# Designing a minibinder for SsrA-binding protein

A phenylalanine on a helix of SsrA-binding protein, with a tyrosine beside it, marks the site explored here. The target is a bacterial protein that helps rescue stalled ribosomes, and the binder is a helical protein of 63 residues. All structures and binding effects below are computed predictions, not laboratory results.

Target sequence: MTGHDNSSEITTNRKAFYNYEILETHEAGIVLTGTEIKSLRQTGASLQEAFVKVLRGSIWLIGSYIAPYSHGNIYNHEERRERKLLMHKMEIEKLLSLQQEKGVAIIPLALYFKKGKVKVRLGVGRGKKMHDKREAIKTRDEKRRMEEAKKWGR

Starting binder: MSELIKIMLNLIRGFKSDKKISEDEAKKFFKNFIRAYEKDFDVSKEEYKEMEKIFIEEFKKLQ

Computed backbone of the complex, before any changes:
């Protein structure tokens, strides 16, 4: 009975279950456009290399892919746009604190339908390869450092 | 229960690795999976052992 509401699994971040030791989990809602919801019912999504960040009192799913909806025409969504997650304030505060611990990341584990709504299963994990850093800052800092290195390596 | 097993099998069959995965690593993988779903599914100790056995067997077939 209870598993049937979750039988509509949309996608699973398979490598996350291998790459991280999952310490705890949370469920979040997600703010989606109409074309994103329709695409999730028809086409699909990927959480590969996506991550979650608590920023300025909000919590965001970053790098998730949602395929374009085939009938969305000019009103389709941007495939990898940042997506706001919905959770209780106390959970967000807990995740903010955990996010600051060295070697701890917040990873999306799955997208699924539950009672007609799209939910994200979040894991708080300690990673083998990514527990050290700076991963959210890394994307910008690494790009800046690479650009600077190119300038100096002329 | 059968729905959770379907989710589990989808996870295994979609997993790709360049490296051989030891039985101990596979058990940790399974533990992580159960931890992620245990709030949505009642999993008894007996069911855990049965699912772990299935998980390990299926994982070995795909390597």
């Amino acid at each position: 009975m209870t598993g049937h509401d979750n039988s509509s699994e949309i996608t699973t971040n398979r490598k996350a279950f291998y790459n991280y030791e999952i310490l705890e989990t949370h469920e979040a809602g997600i703010v989606l456009t109409g074309t994103e919801i329709k695409s999730l019912r028809q086409t699909g999504a990927s959480l590969q290399e996506a991550f979650v960040k608590v920023l300025r009192g909000s919590i965001w799913l970053i790098g998730s892919y949602i395929a374009p909806y085939s009938h969305g025409n000019i009103y389709n969504h941007e495939e990898r746009r940042e997506r706001k997650l919905l959770m209780h304030k106390m959970e967000i505060e807990k995740l903010l604190s955990l996010q600051q611990e060295k070697g701890v990341a917040i990873i999306p584990l799955a997208l699924y339908f539950k009672k007609g709504k799209v939910k994200v299963r979040l894991g708080v994990g300690r990673g083998k390869k990514m527990h050290d850093k700076r991963e959210a800052i890394k994307t910008r800092d690494e790009k800046r450092r690479m650009e600077e290195a190119k300038k100096w390596g002329r | 229960m059968s729905e959770l097993i379907k989710i589990m099998l989808n996870l295994i069959r979609g997993f790709k690795s360049d490296k051989k995965i030891s039985e101990d690593e596979a058990k940790k993988f399974f533990k992580n999976f159960i931890r992620a779903y245990e709030k949505d599914f009642d999993v008894s100790k007996e069911e855990y052992k049965e699912m772990e056995k299935i998980f390990i067997e299926e994982f070995k077939k795909l390597q």

The binder's first two helices lie against the target's helical residues R14, F17 and Y18 and reach nearby strands at E9, I22 and R121. Each step edits the current lead, the best design so far, and is judged against it.

## The two helices and the loop between them

What happens with E25I and A36W in the binder's second helix? E25 grazes target Y18, while A36 rests against target F17 and hydrogen-bonds through its backbone to target R121. The variant is expected to be a weaker binder and is dropped. The model cannot place it reliably; tryptophan may be too bulky for alanine's space, though E25I could also contribute.

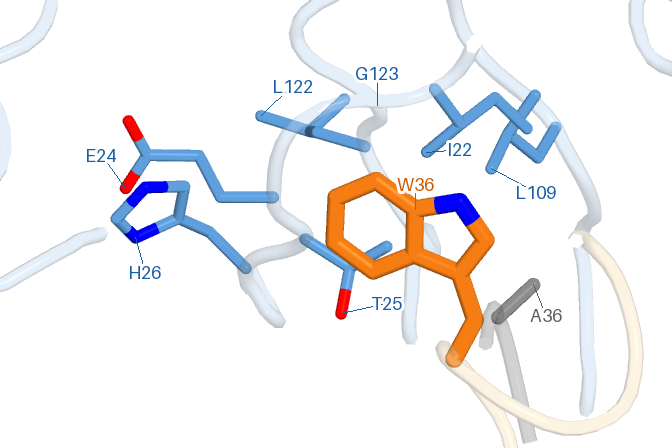
A36W overlaid on the earlier pose near target I22, T25 and L109, with the old side chain gray, the new one orange and target residues blue. Dashes in these pictures mark polar contacts in a single prediction; a bond that most other predictions lack is treated as absent in the text.

How about E3K in the first helix and I21M in the following loop? E3 touches target S7, and I21 touches target Y18. The pair is predicted to strengthen binding and enters the lead. Both new residues keep the same partners while the binder shifts position, so the contacts leave the gain unexplained.

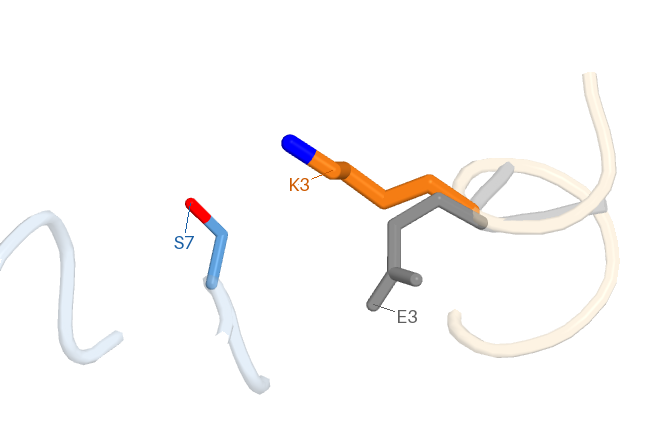
E3K beside target S7, with the old binder overlaid on the new pose.

## The second helix and the target's strands

Next, what do R35H and V43W do? Binder R35 now forms a salt bridge with target E21, whereas V43, in the next loop, has no consistent partner. This design is predicted to bind far more weakly and is set aside. With no trustworthy pose, it is unclear whether histidine fits poorly or tryptophan disturbs the binder's fold.

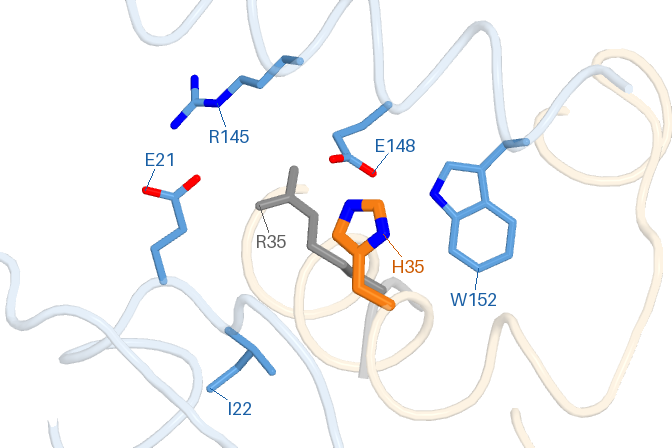
R35H overlaid on the earlier pose near target E21 and I22.

What follows from Y37F together with Y48E? Binder Y37 hydrogen-bonds to target E9 and R121, while Y48, in the third helix, makes no lasting target contact. The edits are predicted to be severely damaging, so the lead stays. No dependable pose emerges. Phenylalanine lacks the hydroxyl for those bonds, a plausible cause, although Y48E might also unsettle the fold.

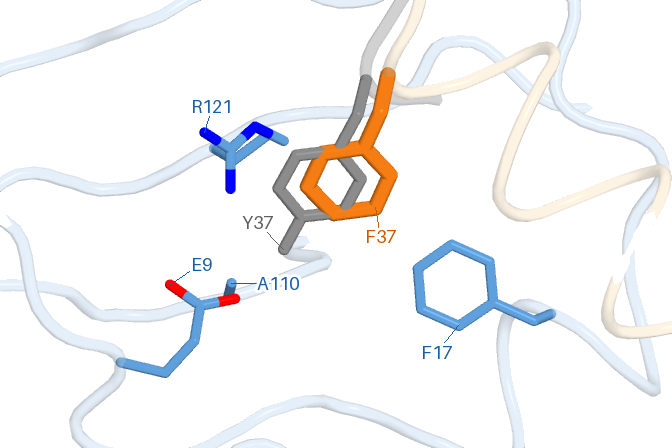
Y37F overlaid on the earlier pose among target E9, F17 and R121.

Suppose N32I, R35G and Y37G come together? Binder N32 hydrogen-bonds to the target backbone at F17, Y20 and I22; R35 pairs with target E21, and Y37 with target E9 and R121. A much weaker binder is expected, and it is discarded. Its placement is uncertain. All three side chains lose their polar groups, and glycines tend to loosen a helix, so several causes are possible.

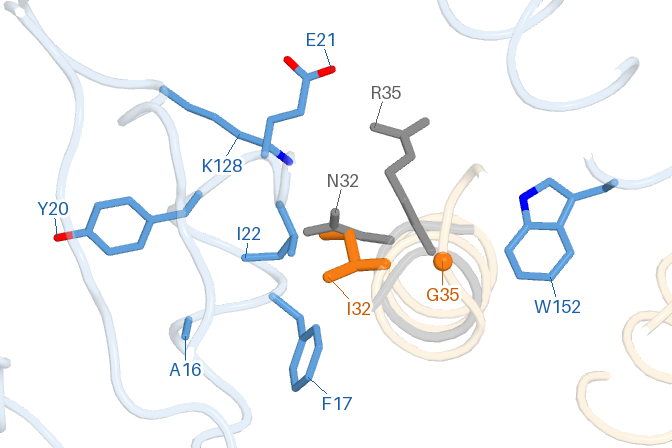
N32I and R35G overlaid on the earlier pose near target F17, Y20, E21 and I22.

## Around the target's aromatic pair

How does the binder respond to F29L and F33Y? F29 lies against target F17 and Y18, and F33 only brushes F17. These edits are predicted to weaken binding and are not kept. The model finds no convincing pose; either the smaller leucine or the added hydroxyl could upset this hydrophobic patch.

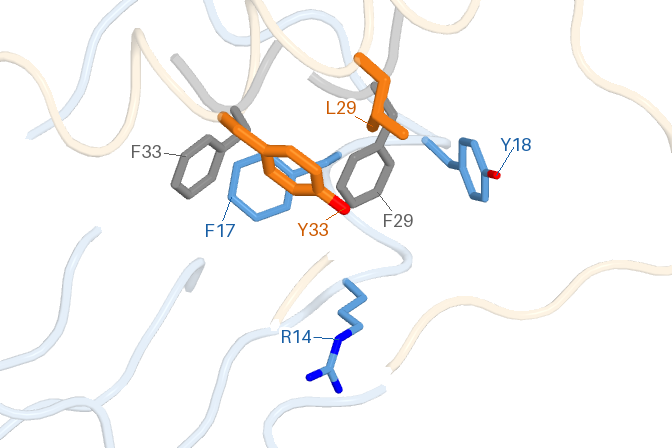
F29L and F33Y near target R14, F17 and Y18.

And if F29L comes with S22D and F41Y instead? Binder F29 touches both target rings, while S22 in the loop and F41 in the second helix have no regular partners. The combination is predicted to be advantageous and becomes the current lead. In a shifted pose, L29 keeps target F17, Y41 grazes target G3 and D22 stays free. Binder Y37 also gains contact with target F17. Leucine can evidently serve here, which casts suspicion on F33Y in the previous step.

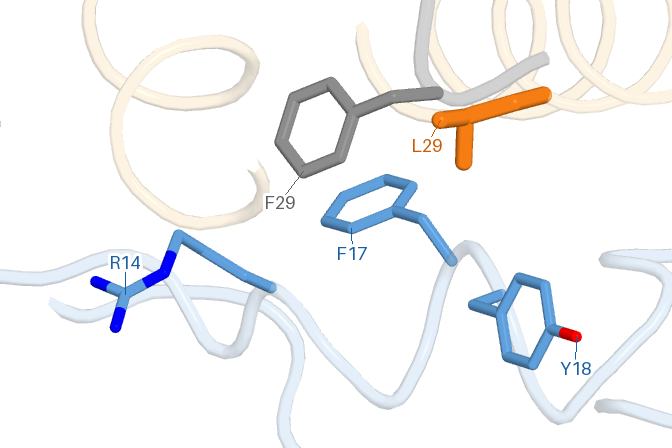
F29L beside target R14, F17 and Y18.

Where do M21R and Y37A take the design? Binder M21 leans on target Y18, and Y37 touches target F17 besides bonding to E9 and R121. Binding is predicted to weaken sharply, and the lead is unchanged. No reliable pose results. Alanine offers neither ring nor hydroxyl, which likely matters, though the new charge near target Y18 may too.

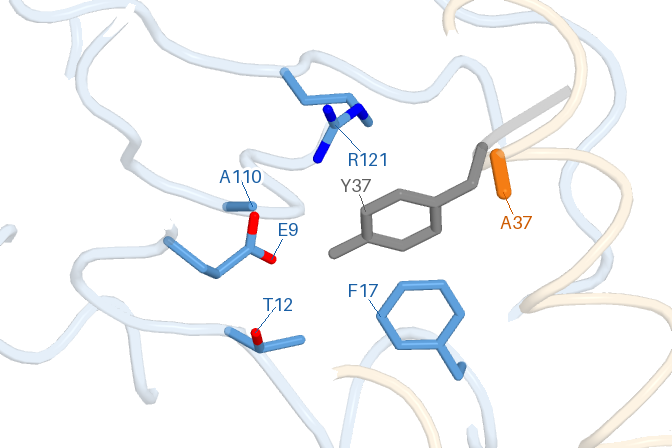
Y37A overlaid on the earlier pose among target E9, F17 and R121.

## The first helix and its neighbors

What comes of D18E and K19V, where the first helix meets the loop? D18 has no stable target contact, and K19 just reaches target Y18. The result is expected to be a stronger binder, and both edits carry forward. Binder E18 forms a salt bridge with target R14, and V19 settles against target Y18. Glutamate's extra reach and valine's nonpolar surface may both help.

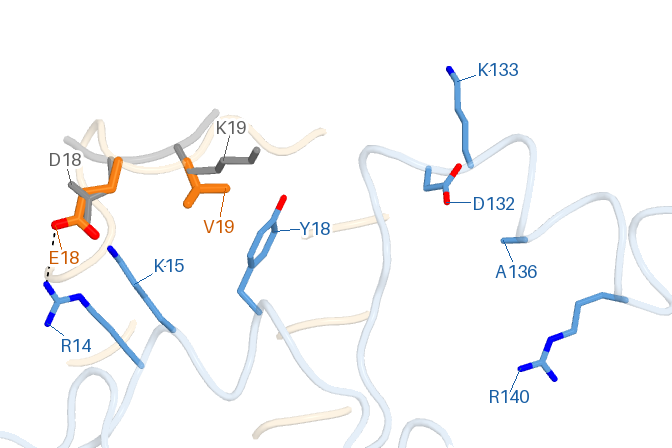
D18E and K19V near target R14, K15 and Y18.

How do two valines, F15V and R35V, fare? Binder F15 contacts target R14, K15 and Y18, while R35 now hydrogen-bonds to the backbone of target I22. This variant is predicted to bind more tightly and takes the lead. V15 retains target R14 and Y18, and V35 makes nonpolar contact with target I22. Binder E18 gains a salt bridge to target K15, perhaps using room the ring vacated, and binder E25 hydrogen-bonds to target Y18.

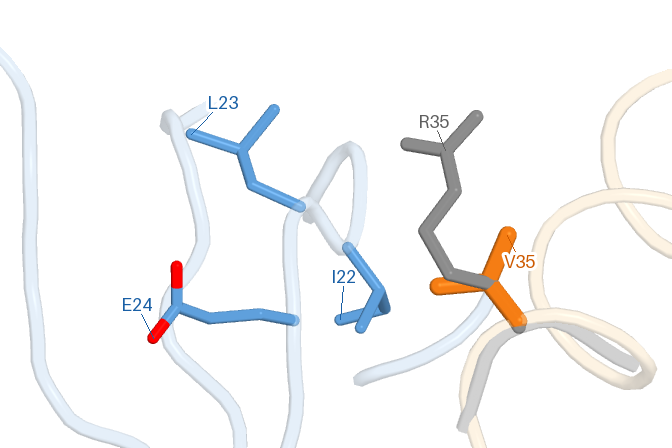
R35V near target I22, L23 and E24, with the old binder overlaid on the new pose.

What about K6R in the first helix and D42G in the second loop? Neither original residue holds a target contact. The edits are predicted to be tolerated, with binding about the same, and the lead is retained. The replacements also stay clear of the target, which probably explains the small effect.

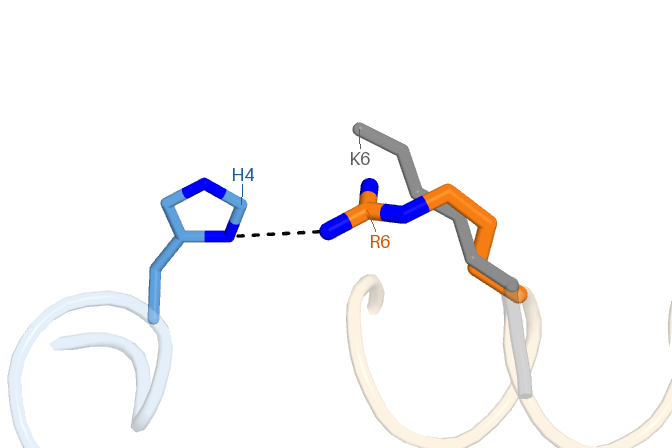
K6R near target H4.

What is the effect of L11N with V15R? Binder L11 sits against target R14 and F17, and V15 against target R14 and Y18. The pair is predicted to be highly damaging and is left behind. N11 hydrogen-bonds to target T12 but loses F17, while R15 keeps only Y18. Binder E18 loses its bridge to target K15, and V19 leaves target Y18. Polar groups seem ill suited to covering these rings, and arginine may be repelled by target R14 and K15.

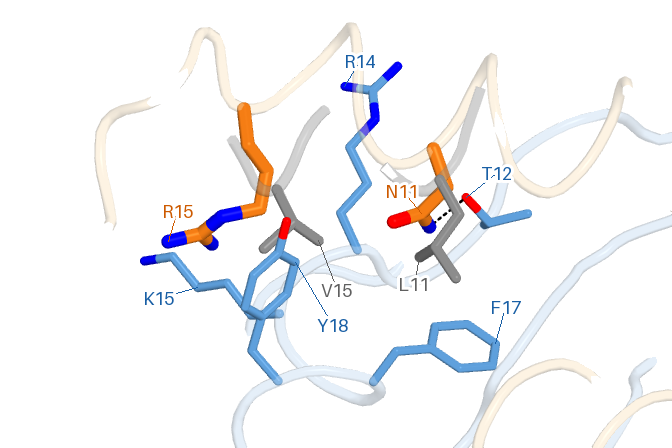
L11N and V15R near target T12, R14, F17 and Y18, with the old binder overlaid on the new pose.

And L11V, paired with L4V? Binder L11 touches target R14 and F17, while L4 has no persistent partner. These edits are predicted to strengthen binding and join the lead. V11 keeps target F17, and V4 remains free. Binder N10 gains a hydrogen bond to target R14 and L29 regains target Y18, though bonds from A36 and K39 disappear. A smaller nonpolar residue may let the helices settle differently.

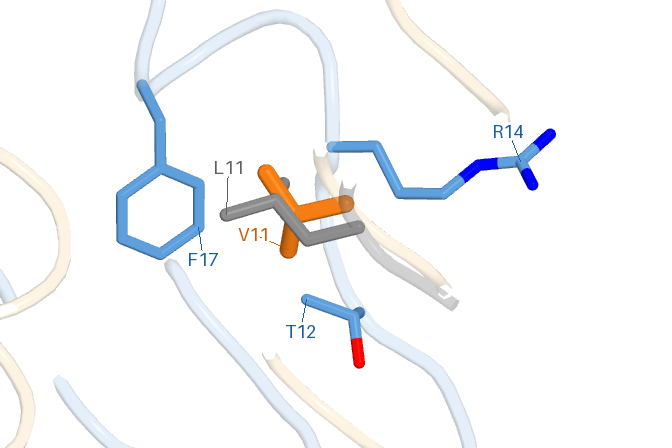
L11V beside target T12, R14 and F17.

## Across the center and rim

What if N32S accompanies F33Y? Binder N32 bonds to the target backbone at F17, Y20 and I22, and F33 now rests on target F17. The design is predicted to bind much more weakly and is not adopted. Its pose is unresolved. Serine is probably too short to replace asparagine's bonds, and F33Y remains suspect as well.

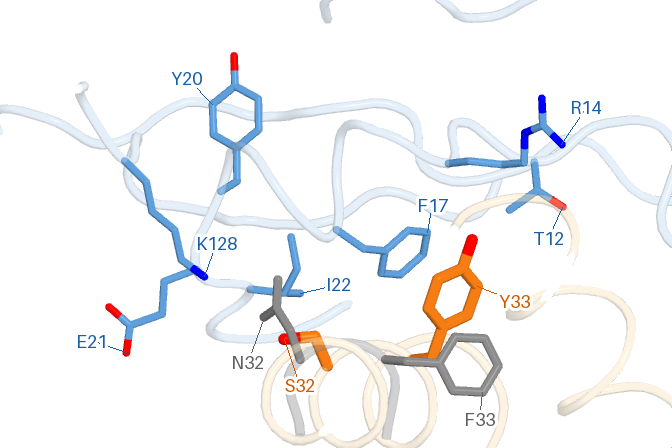
N32S and F33Y overlaid on the earlier pose near target F17, Y20 and I22.

How do I7D and Y37W work out? Binder I7 touches target E9, and Y37 engages target E9, F17 and R121. A far weaker binder is expected, so the lead stands. The model gives no firm placement. Aspartate may repel target E9, while tryptophan is larger than tyrosine and lacks its hydroxyl.

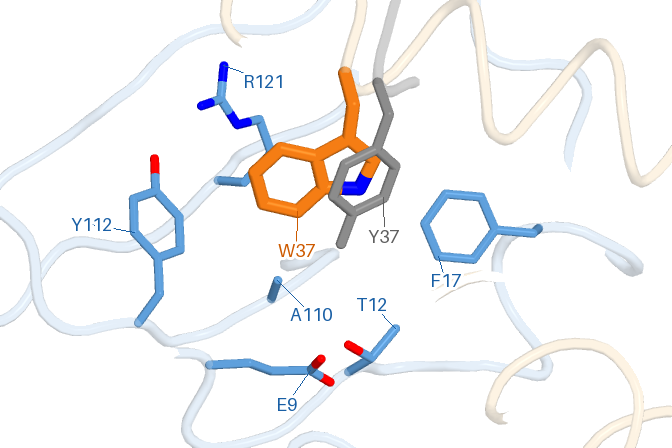
Y37W among target E9, F17, Y112 and R121.

What do K3F and L29A bring? Binder K3 touches target D5 and hydrogen-bonds to the backbone of target S7, while L29 covers target F17 and Y18. They are predicted to weaken binding greatly and are rejected. No credible pose is found. Phenylalanine may suit the polar rim poorly, and alanine may leave a gap over the rings.

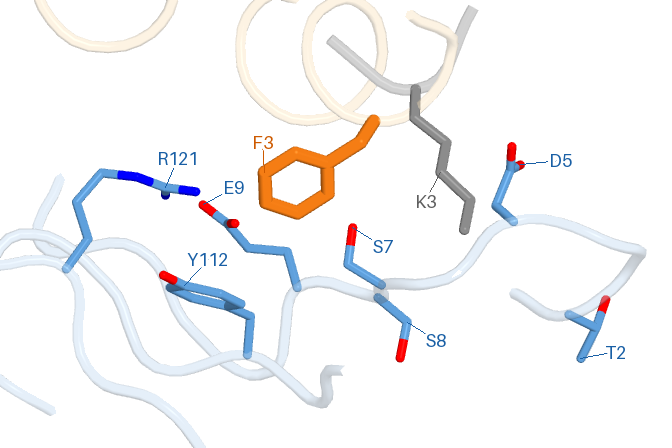
K3F overlaid on the earlier pose near target D5, S7 and E9.

## What the target wants

The best design carries E3K, L4V, L11V, F15V, D18E, K19V, I21M, S22D, F29L, R35V and F41Y. It has a confidently modelled interface and is expected to be a far stronger binder than the start.

Final binder: MSKVIKIMLNVIRGVKSEVKMDEDEAKKLFKNFIVAYEKDYDVSKEEYKEMEKIFIEEFKKLQ

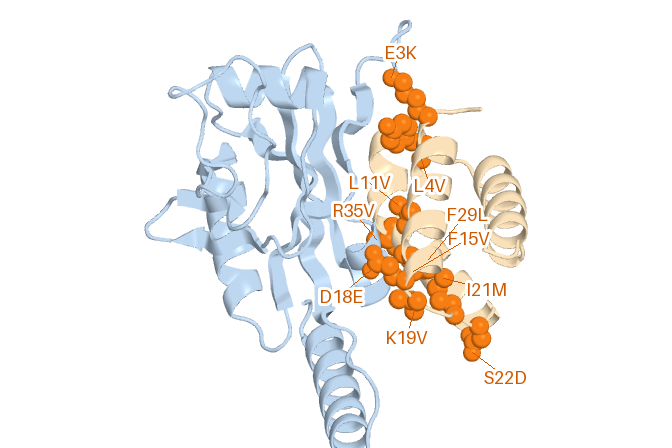
The final complex, with the target pale blue, the binder pale orange and side chains changed from the start as orange spheres.

Since edits always came in groups, individual preferences are inferences. The predictions favor a nonpolar cover for target F17 and Y18, made from binder V11, V15, V19, M21, L29, F33 and A36, with V35 against target I22. They also favor keeping binder N32 for the target's backbone and Y37 for target E9 and R121; every design replacing either is predicted to bind far more weakly.

At the rim, the favored design has acids facing bases, with binder E18 at target K15 and D40 at target R121, plus hydrogen bonds from binder K3, N10 and E25. The predictions argue against polar residues at binder positions 11 and 15, an acid at 7, alanine at 29, tyrosine at 33 and tryptophan at 36.